# Nanobody design against an L7Ae-family protein from Candidatus Fimimonas

The target is a ribosomal protein L7Ae/L30e/S12e/Gadd45 domain-containing protein from Candidatus Fimimonas, or possibly one domain of it. The site spans helices, strand edges and loops, and is rich in both acidic and basic side chains.

Target sequence: MKSKIESYIGFAIKKGSVVFGCDSIERYKKKIFVLLETQSLSPNSRKVMEKCSVKFDCKLFEIEDFDFLKNKNCKALAICDKSLADAIVKVKEAEDKNGEHIN

The binder is a 125-residue nanobody (VHH), starting from: QVQLVESGGGSVQAGGSLRLSCAASGSFDKIAIMGWFRQAPGKEREGVAALKLKSLTPYYADSVKGRFTVSLDNAKNTVYLQMNSLKPEDTALYYCAASLRYTNRVLEEDRYFYWGQGTQVTVSA

Folding the sequences together gives this model.
Amino acid sequence: MKSKIESYIGFAIKKGSVVFGCDSIERYKKKIFVLLETQSLSPNSRKVMEKCSVKFDCKLFEIEDFDFLKNKNCKALAICDKSLADAIVKVKEAEDKNGEHIN
Amino acid sequence: QVQLVESGGGSVQAGGSLRLSCAASGSFDKIAIMGWFRQAPGKEREGVAALKLKSLTPYYADSVKGRFTVSLDNAKNTVYLQMNSLKPEDTALYYCAASLRYTNRVLEEDRYFYWGQGTQVTVSA
Repeated sequence: MKSKIESYIGFAIKKGSVVFGCDSIERYKKKIFVLLETQSLSPNSRKVMEKCSVKFDCKLFEIEDFDFLKNKNCKALAICDKSLADAIVKVKEAEDKNGEHIN
Repeated sequence: QVQLVESGGGSVQAGGSLRLSCAASGSFDKIAIMGWFRQAPGKEREGVAALKLKSLTPYYADSVKGRFTVSLDNAKNTVYLQMNSLKPEDTALYYCAASLRYTNRVLEEDRYFYWGQGTQVTVSA
């Protein structure tokens, strides 16, 4: 079963509203509405994503290493569609509220 | 963009209590998680406790559960670590840290990029 996060990312990809990879995100010249990174992102790339979240004034979420991201060797992505980004944020913030605890 | 200042460290005897404070300034509204880490001499730095600031959900390392409590005073932009029933093994340099990222890996130090200077806690047998 696909999670809601996987589905929303998939829709953003189909719309051409995703920037893949830290280098492309850093160079991006339009609005980014949410940043996503996988659990396996390197420490240096995490620093880049932190700076990008400040630069683009958007939230940064850690997500699972979904199979379709592993297949693309993708560990960082930006969502450039506001509606889909808002949906992702809503799901991720509800997970926080429900008290899921992962050490 | 975010500055953290710890206070409240000191020396106590085993069984005693201390409360650490971490005052945050700068872009406090951007902070997703605040955490406490510690480093004993000759050991790697380890996560102790963390608080997700939106939900106020606390997380604790197994070694401190039931003894330590993390909390937020939102009016003062300050996170506290109440440490009760202290043991000599709790002796360490304690660091406050903050992350702008939303993660469930809240006790892993590589998720945190804003750090305080550290405050020493010494627990005598």

All structures and binding outcomes here are computed, not measured. Numbering runs sequentially along each chain and follows no antibody scheme. Mutations are always in the binder, and each round is compared with the incumbent, the best design so far.

## 1. T103->S, F113->L and Y114->F

In CDR3, T103 hydrogen bonds to target E62, F113 lies against target R46, K47 and E50, and Y114 grazes target E50 and V54.

The variant is expected to be a much weaker binder. S103 keeps the hydrogen bond and F114 still brushes E50, but L113 and binder R111 both stop resting against target R46. Poorer coverage of that arginine may contribute, though no single mutation can be blamed.

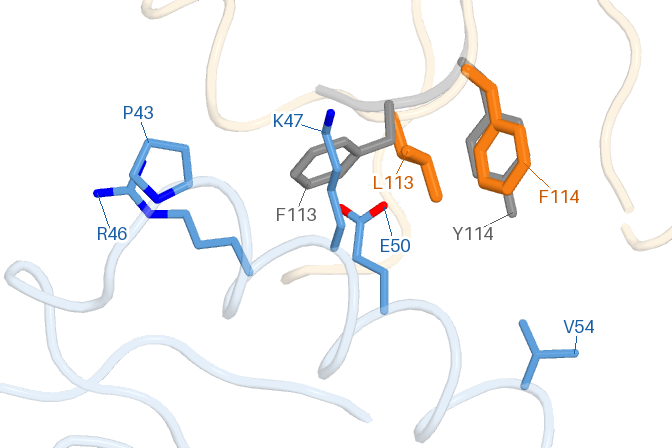
F113->L and Y114->F near target R46, K47, E50 and V54, with old side chains gray, new ones orange and target residues blue. The close-ups each come from a single predicted structure, whose polar contacts are dashed; the description keeps to bonds found in a majority of the models.

## 2. F113->H

This round changes only F113, the ring lying across target R46, K47 and E50.

The mutation is predicted to impair binding. H113 hydrogen bonds to E50 but leaves R46 and K47, and binder R105 loses its salt bridge to target E62. In this background, the new bond apparently does not repay the lost contacts.

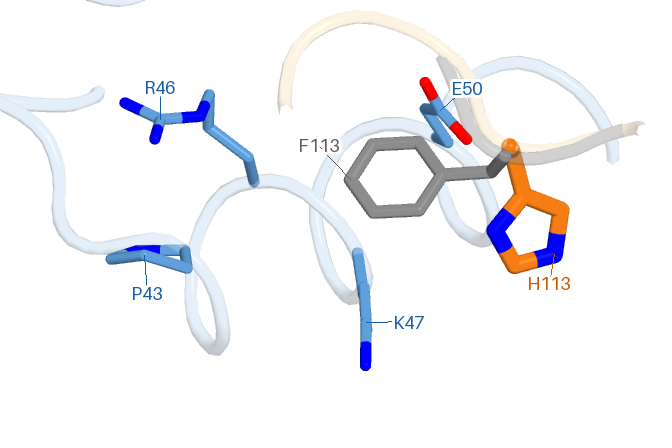
F113->H beside target P43, R46, K47 and E50.

## 3. D110->I

D110 in CDR3 makes only glancing contact with target P43 and R46.

The predicted effect is strongly negative. I110 settles against P43, but binder R111 slips off target R46 and the salt bridge from binder R105 to target E62 disappears. The aspartate may offset the positive charge where R111 and R46 crowd together, which isoleucine cannot do.

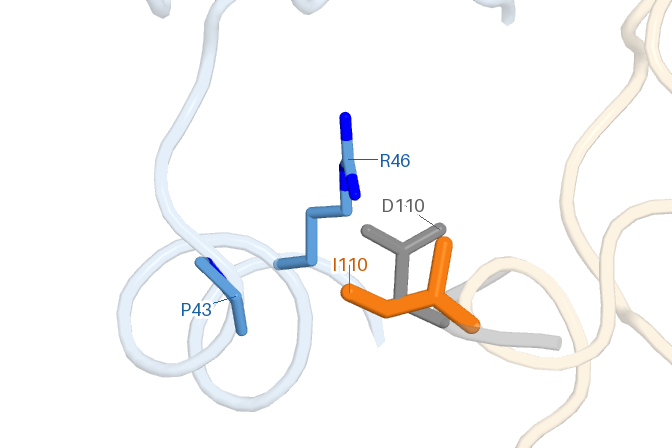
D110->I with target P43 and R46.

## 4. R101->F

R101 in CDR3 forms salt bridges with target E37 and E50, hydrogen bonds to the backbone of target R46, and lies along R46 and L60.

Phenylalanine is predicted to impair binding severely, and the complex can no longer be modelled reliably. A nonpolar ring supplies neither charge nor hydrogen bonds, so it probably leaves both glutamates without a partner.

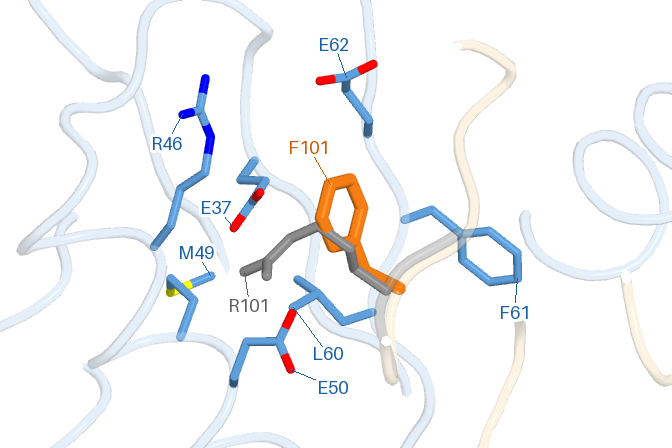
R101->F among target E37, R46, E50 and L60.

## 5. K52->S

K52 in CDR2 rests against target D96 and forms a salt bridge with it.

Predicted binding is essentially unchanged, and the incumbent stays. S52 hydrogen bonds to D96, while binder T57 gains bonds to the backbone of target D96 and K97. These neutral bonds seem able to stand in for the charge pair.

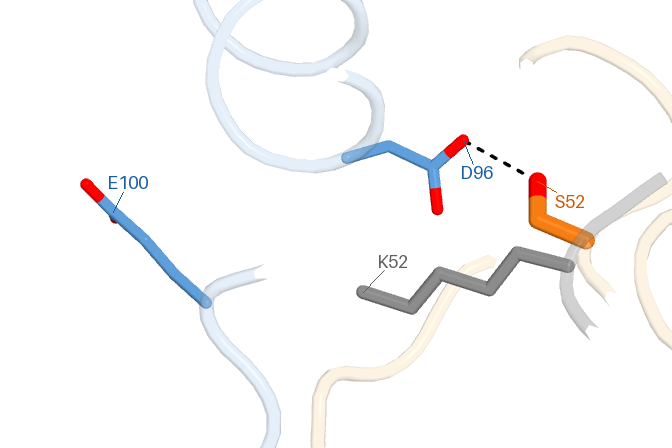
K52->S near target D96 and E100.

## 6. N104->G

N104 in CDR3 only skims target E100 and I102.

The variant is expected to be a stronger binder and becomes the incumbent. G104 lightly touches target E62 and I102, and binder R105 loses its salt bridge to E62. The contacts do not explain the gain, although glycine might let this loop bend more easily.

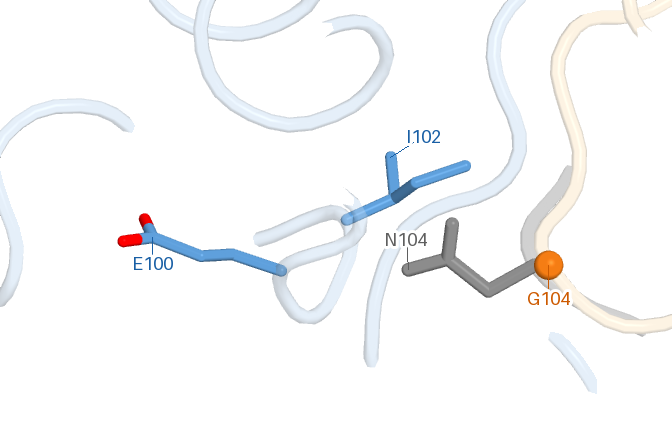
N104->G near target E100 and I102.

## 7. Y59->F and R105->L

In the new incumbent, Y59 in CDR2 brushes target G99, and R105 in CDR3 hydrogen bonds to target Q39.

Together the mutations have a large negative predicted effect. F59 still brushes G99, while L105 just reaches target Q39 and E62 and cannot make the hydrogen bond. That loss is a plausible cost, but this round cannot separate it from the change at 59.

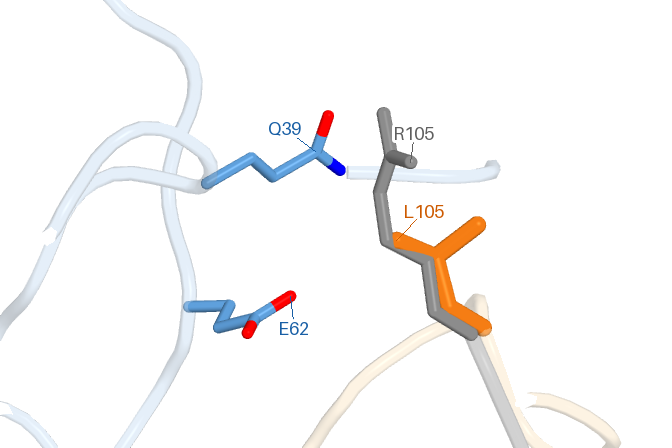
R105->L beside target Q39 and E62.

## 8. L100->N and F113->H

L100 in CDR3 lies against target E50 and bonds to it through the backbone. F113 now covers target K47, E50 and K51.

The pair is predicted to improve binding, and both mutations are carried forward. N100 preserves the E50 contacts and adds a hydrogen bond to target S53, while H113 covers the same residues as the phenylalanine. An amide plausibly suits this polar helix face better than leucine. However, N100 is never tested alone, and the background has changed since histidine's setback in round 2, so the credit stays with the pair.

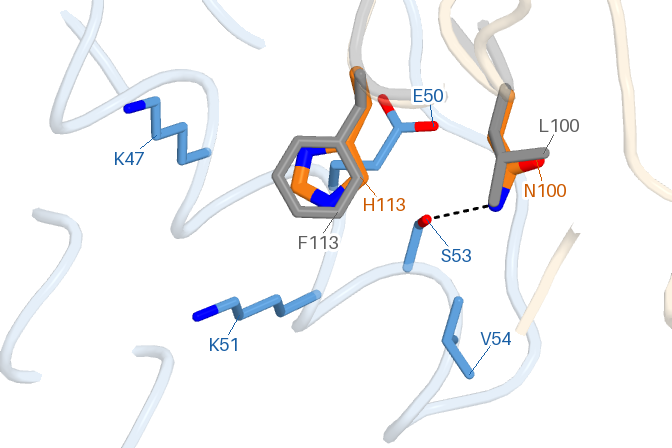
L100->N and F113->H along target K47, E50, K51 and S53.

## 9. T57->D, R111->K and H113->Y

T57 in CDR2 has no consistent partner. R111 forms a salt bridge with target E62, bonds to the backbone of target Q39, and leans on target R46 despite their like charges. H113 covers target K47, E50 and K51.

A much weaker binder is expected, and its placement on the target is uncertain. Lysine keeps the charge but may be unable to hold several partners as arginine's flat guanidinium does. The other two mutations could also be responsible.

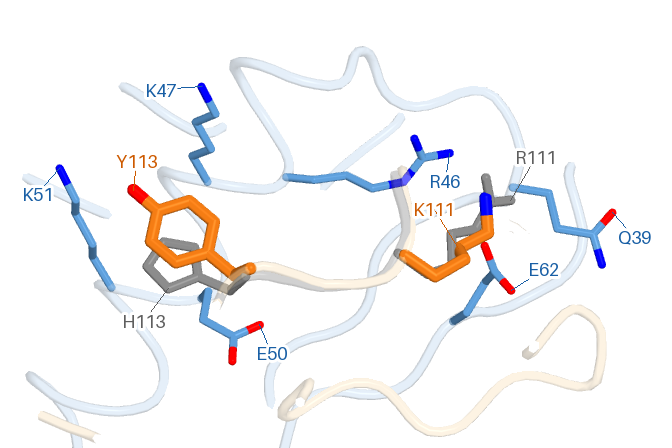
H113->Y and R111->K, overlaid on the incumbent's pose, with target Q39, R46, K47, E50, K51 and E62.

## 10. K30->R and M34->V

In CDR1, K30 forms a salt bridge with target D57, while M34 makes no lasting target contact.

The predicted effect is sharply negative, with no dependable binding mode. Arginine could in principle keep the bridge, so the contacts offer no explanation. Position 34 usually faces a nanobody's core, where valine might disturb loop support, but neither mutation is isolated.

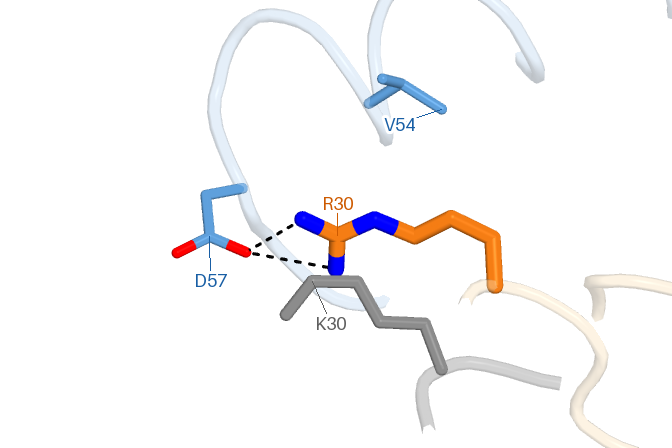
K30->R near target V54 and D57.

## 11. Y59->P

In the current incumbent, Y59 rests against target E100.

The predicted effect is neutral, and proline is not adopted. P59 has no stable target contact, and binder K52 no longer lies against target D96. The ring's contact with E100 therefore appears dispensable.

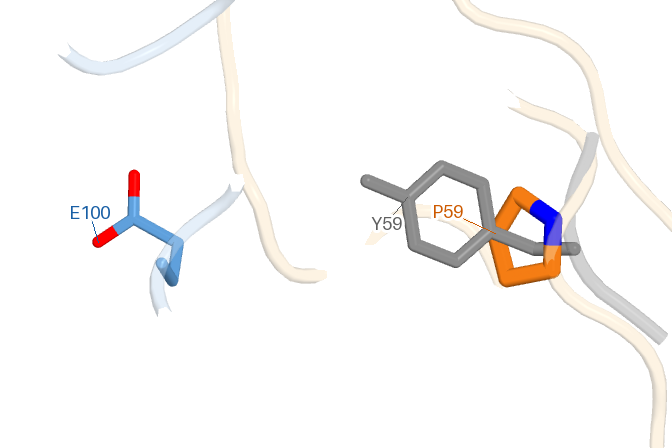
Y59->P with target E100.

## 12. Y59->F

The same tyrosine beside target E100 now loses only its hydroxyl.

This is predicted to impair binding greatly, and no trustworthy complex emerges. Since proline also lacks the hydroxyl and is tolerated, a lost hydrogen bond is not a sufficient reason, and the result remains unexplained. It does suggest that R105->L need not account for round 7.

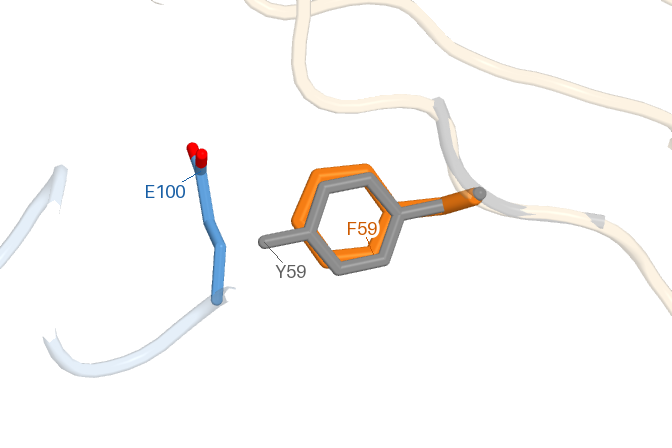
Y59->F, overlaid on the incumbent's pose, beside target E100.

## 13. I31->L, T57->S and G104->N

Neither I31 in CDR1 nor T57 in CDR2 touches the target consistently, and G104 grazes target E62.

The combination is expected to be a stronger binder, so all three mutations enter the incumbent. L31 still has no regular partner, S57 brushes target K97, and the restored N104 lies against target E100. These small contacts may help, but their shares are unknown. Alongside round 6, this suggests that the preference at 104 depends on its surroundings.

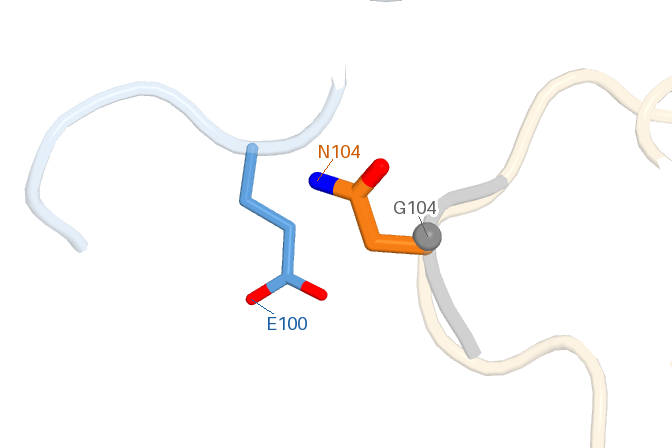
G104->N beside target E100.

## 14. S99->Y

S99 in CDR3 hydrogen bonds to target E50.

The predicted effect is heavily negative, and the binder cannot be placed with confidence. Tyrosine also has a hydroxyl, but on a far bulkier side chain. It probably cannot fit where binder N100, R101 and H113 already gather around E50.

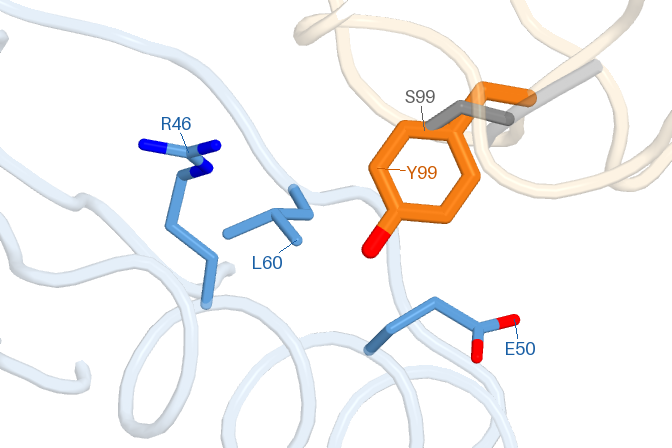
S99->Y near target R46, E50 and L60.

## 15. R101->N, Y102->V and R111->S

R101 bridges target E37 and E50, and R111 pairs with target E62. Y102 lies against target K59, F61 and D96, and its backbone bonds to those of target L60 and E62, much as adjacent strands do.

The variant is expected to be a far weaker binder. Its pose shifts, N101 makes a hydrogen bond to E50 but no salt bridge, and S111 merely skims E50. V102 retains only the L60 bond and F61 contact, and binder N100 loses target E50 and S53. Shortening three well-connected side chains likely loosens the whole loop.

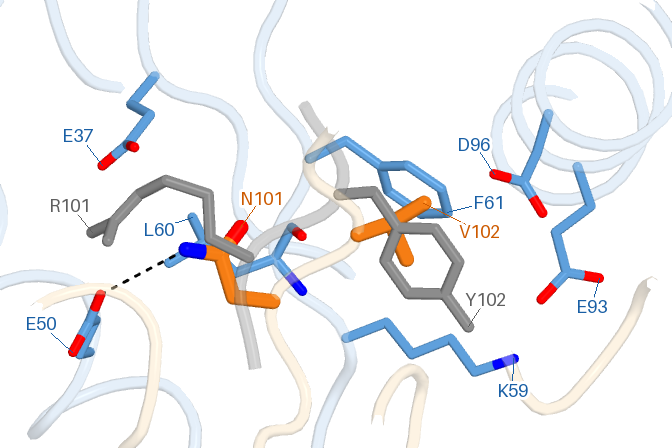
Y102->V and R101->N among target E37, E50, K59, L60 and F61.

## 16. R101->Y and Y102->D

Again, R101 starts between target E37 and E50, and Y102 against target K59, F61 and D96.

The mutations are predicted to impair binding, and the incumbent stands. In a shifted pose, Y101 hydrogen bonds to target E37 and R46, perhaps partly replacing the salt bridges. D102 keeps the L60 backbone bond and F61 contact but sits near target E93 and D96, where repulsion is likely. Binder S99 and N100 also lose their bonds to target E50.

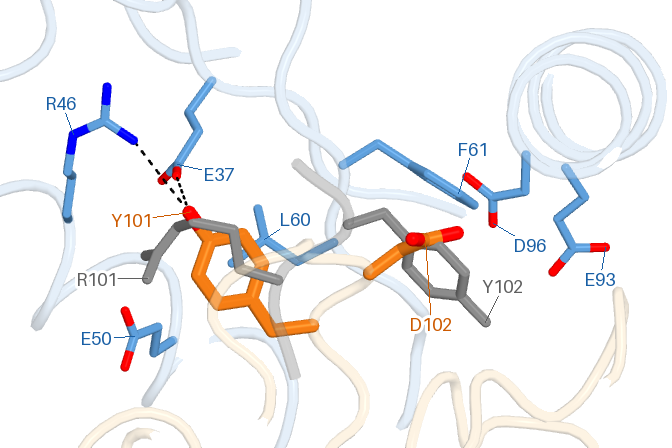
R101->Y and Y102->D with target E37, R46, F61, E93 and D96.

## The best design

The best design comes from round 13 and carries I31->L, T57->S, L100->N and F113->H, with position 104 back at asparagine. Its interface is modelled with confidence, and it is expected to be a much stronger binder than the start.

Final sequence: QVQLVESGGGSVQAGGSLRLSCAASGSFDKLAIMGWFRQAPGKEREGVAALKLKSLSPYYADSVKGRFTVSLDNAKNTVYLQMNSLKPEDTALYYCAASNRYTNRVLEEDRYHYWGQGTQVTVSA

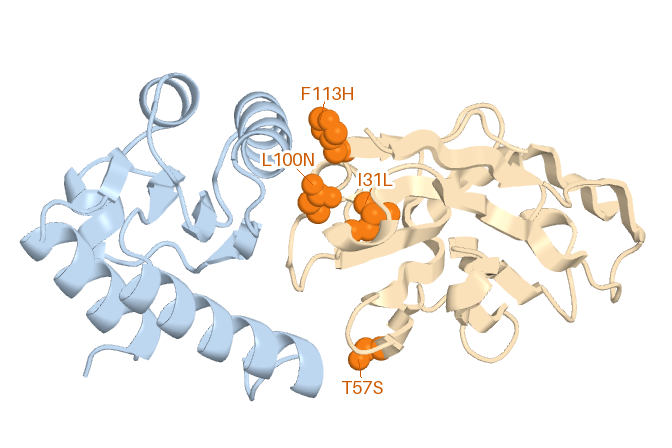
The final complex, with the target pale blue, the binder pale orange and side chains that differ from the start as orange spheres.

## What this target wants

The predictions favor an interface carried by CDR3. At its center, arginine at 101 bridges target E37 and E50, and every variant replacing it is predicted to bind more weakly. Tyrosine at 102 covers target K59 and F61 while its backbone pairs with the target strand. Around target E50, the models favor a small serine at 99 and the combination of asparagine at 100 with histidine at 113.

Aspartate at 110, which in the final model forms a salt bridge with target R46, is preferred to isoleucine. The best design also keeps T103 and R111 on target E62, R105 on target Q39 and K30 on target D57, though these are only changed in combinations. Position 52 accepts either lysine or serine opposite target D96.

The predictions argue against bulk at 99, nonpolar replacements at 101 or 110, phenylalanine at 59, and probably negative charge at 102. They favor preserving the charge pairs of CDR3 and adding polar contacts around them.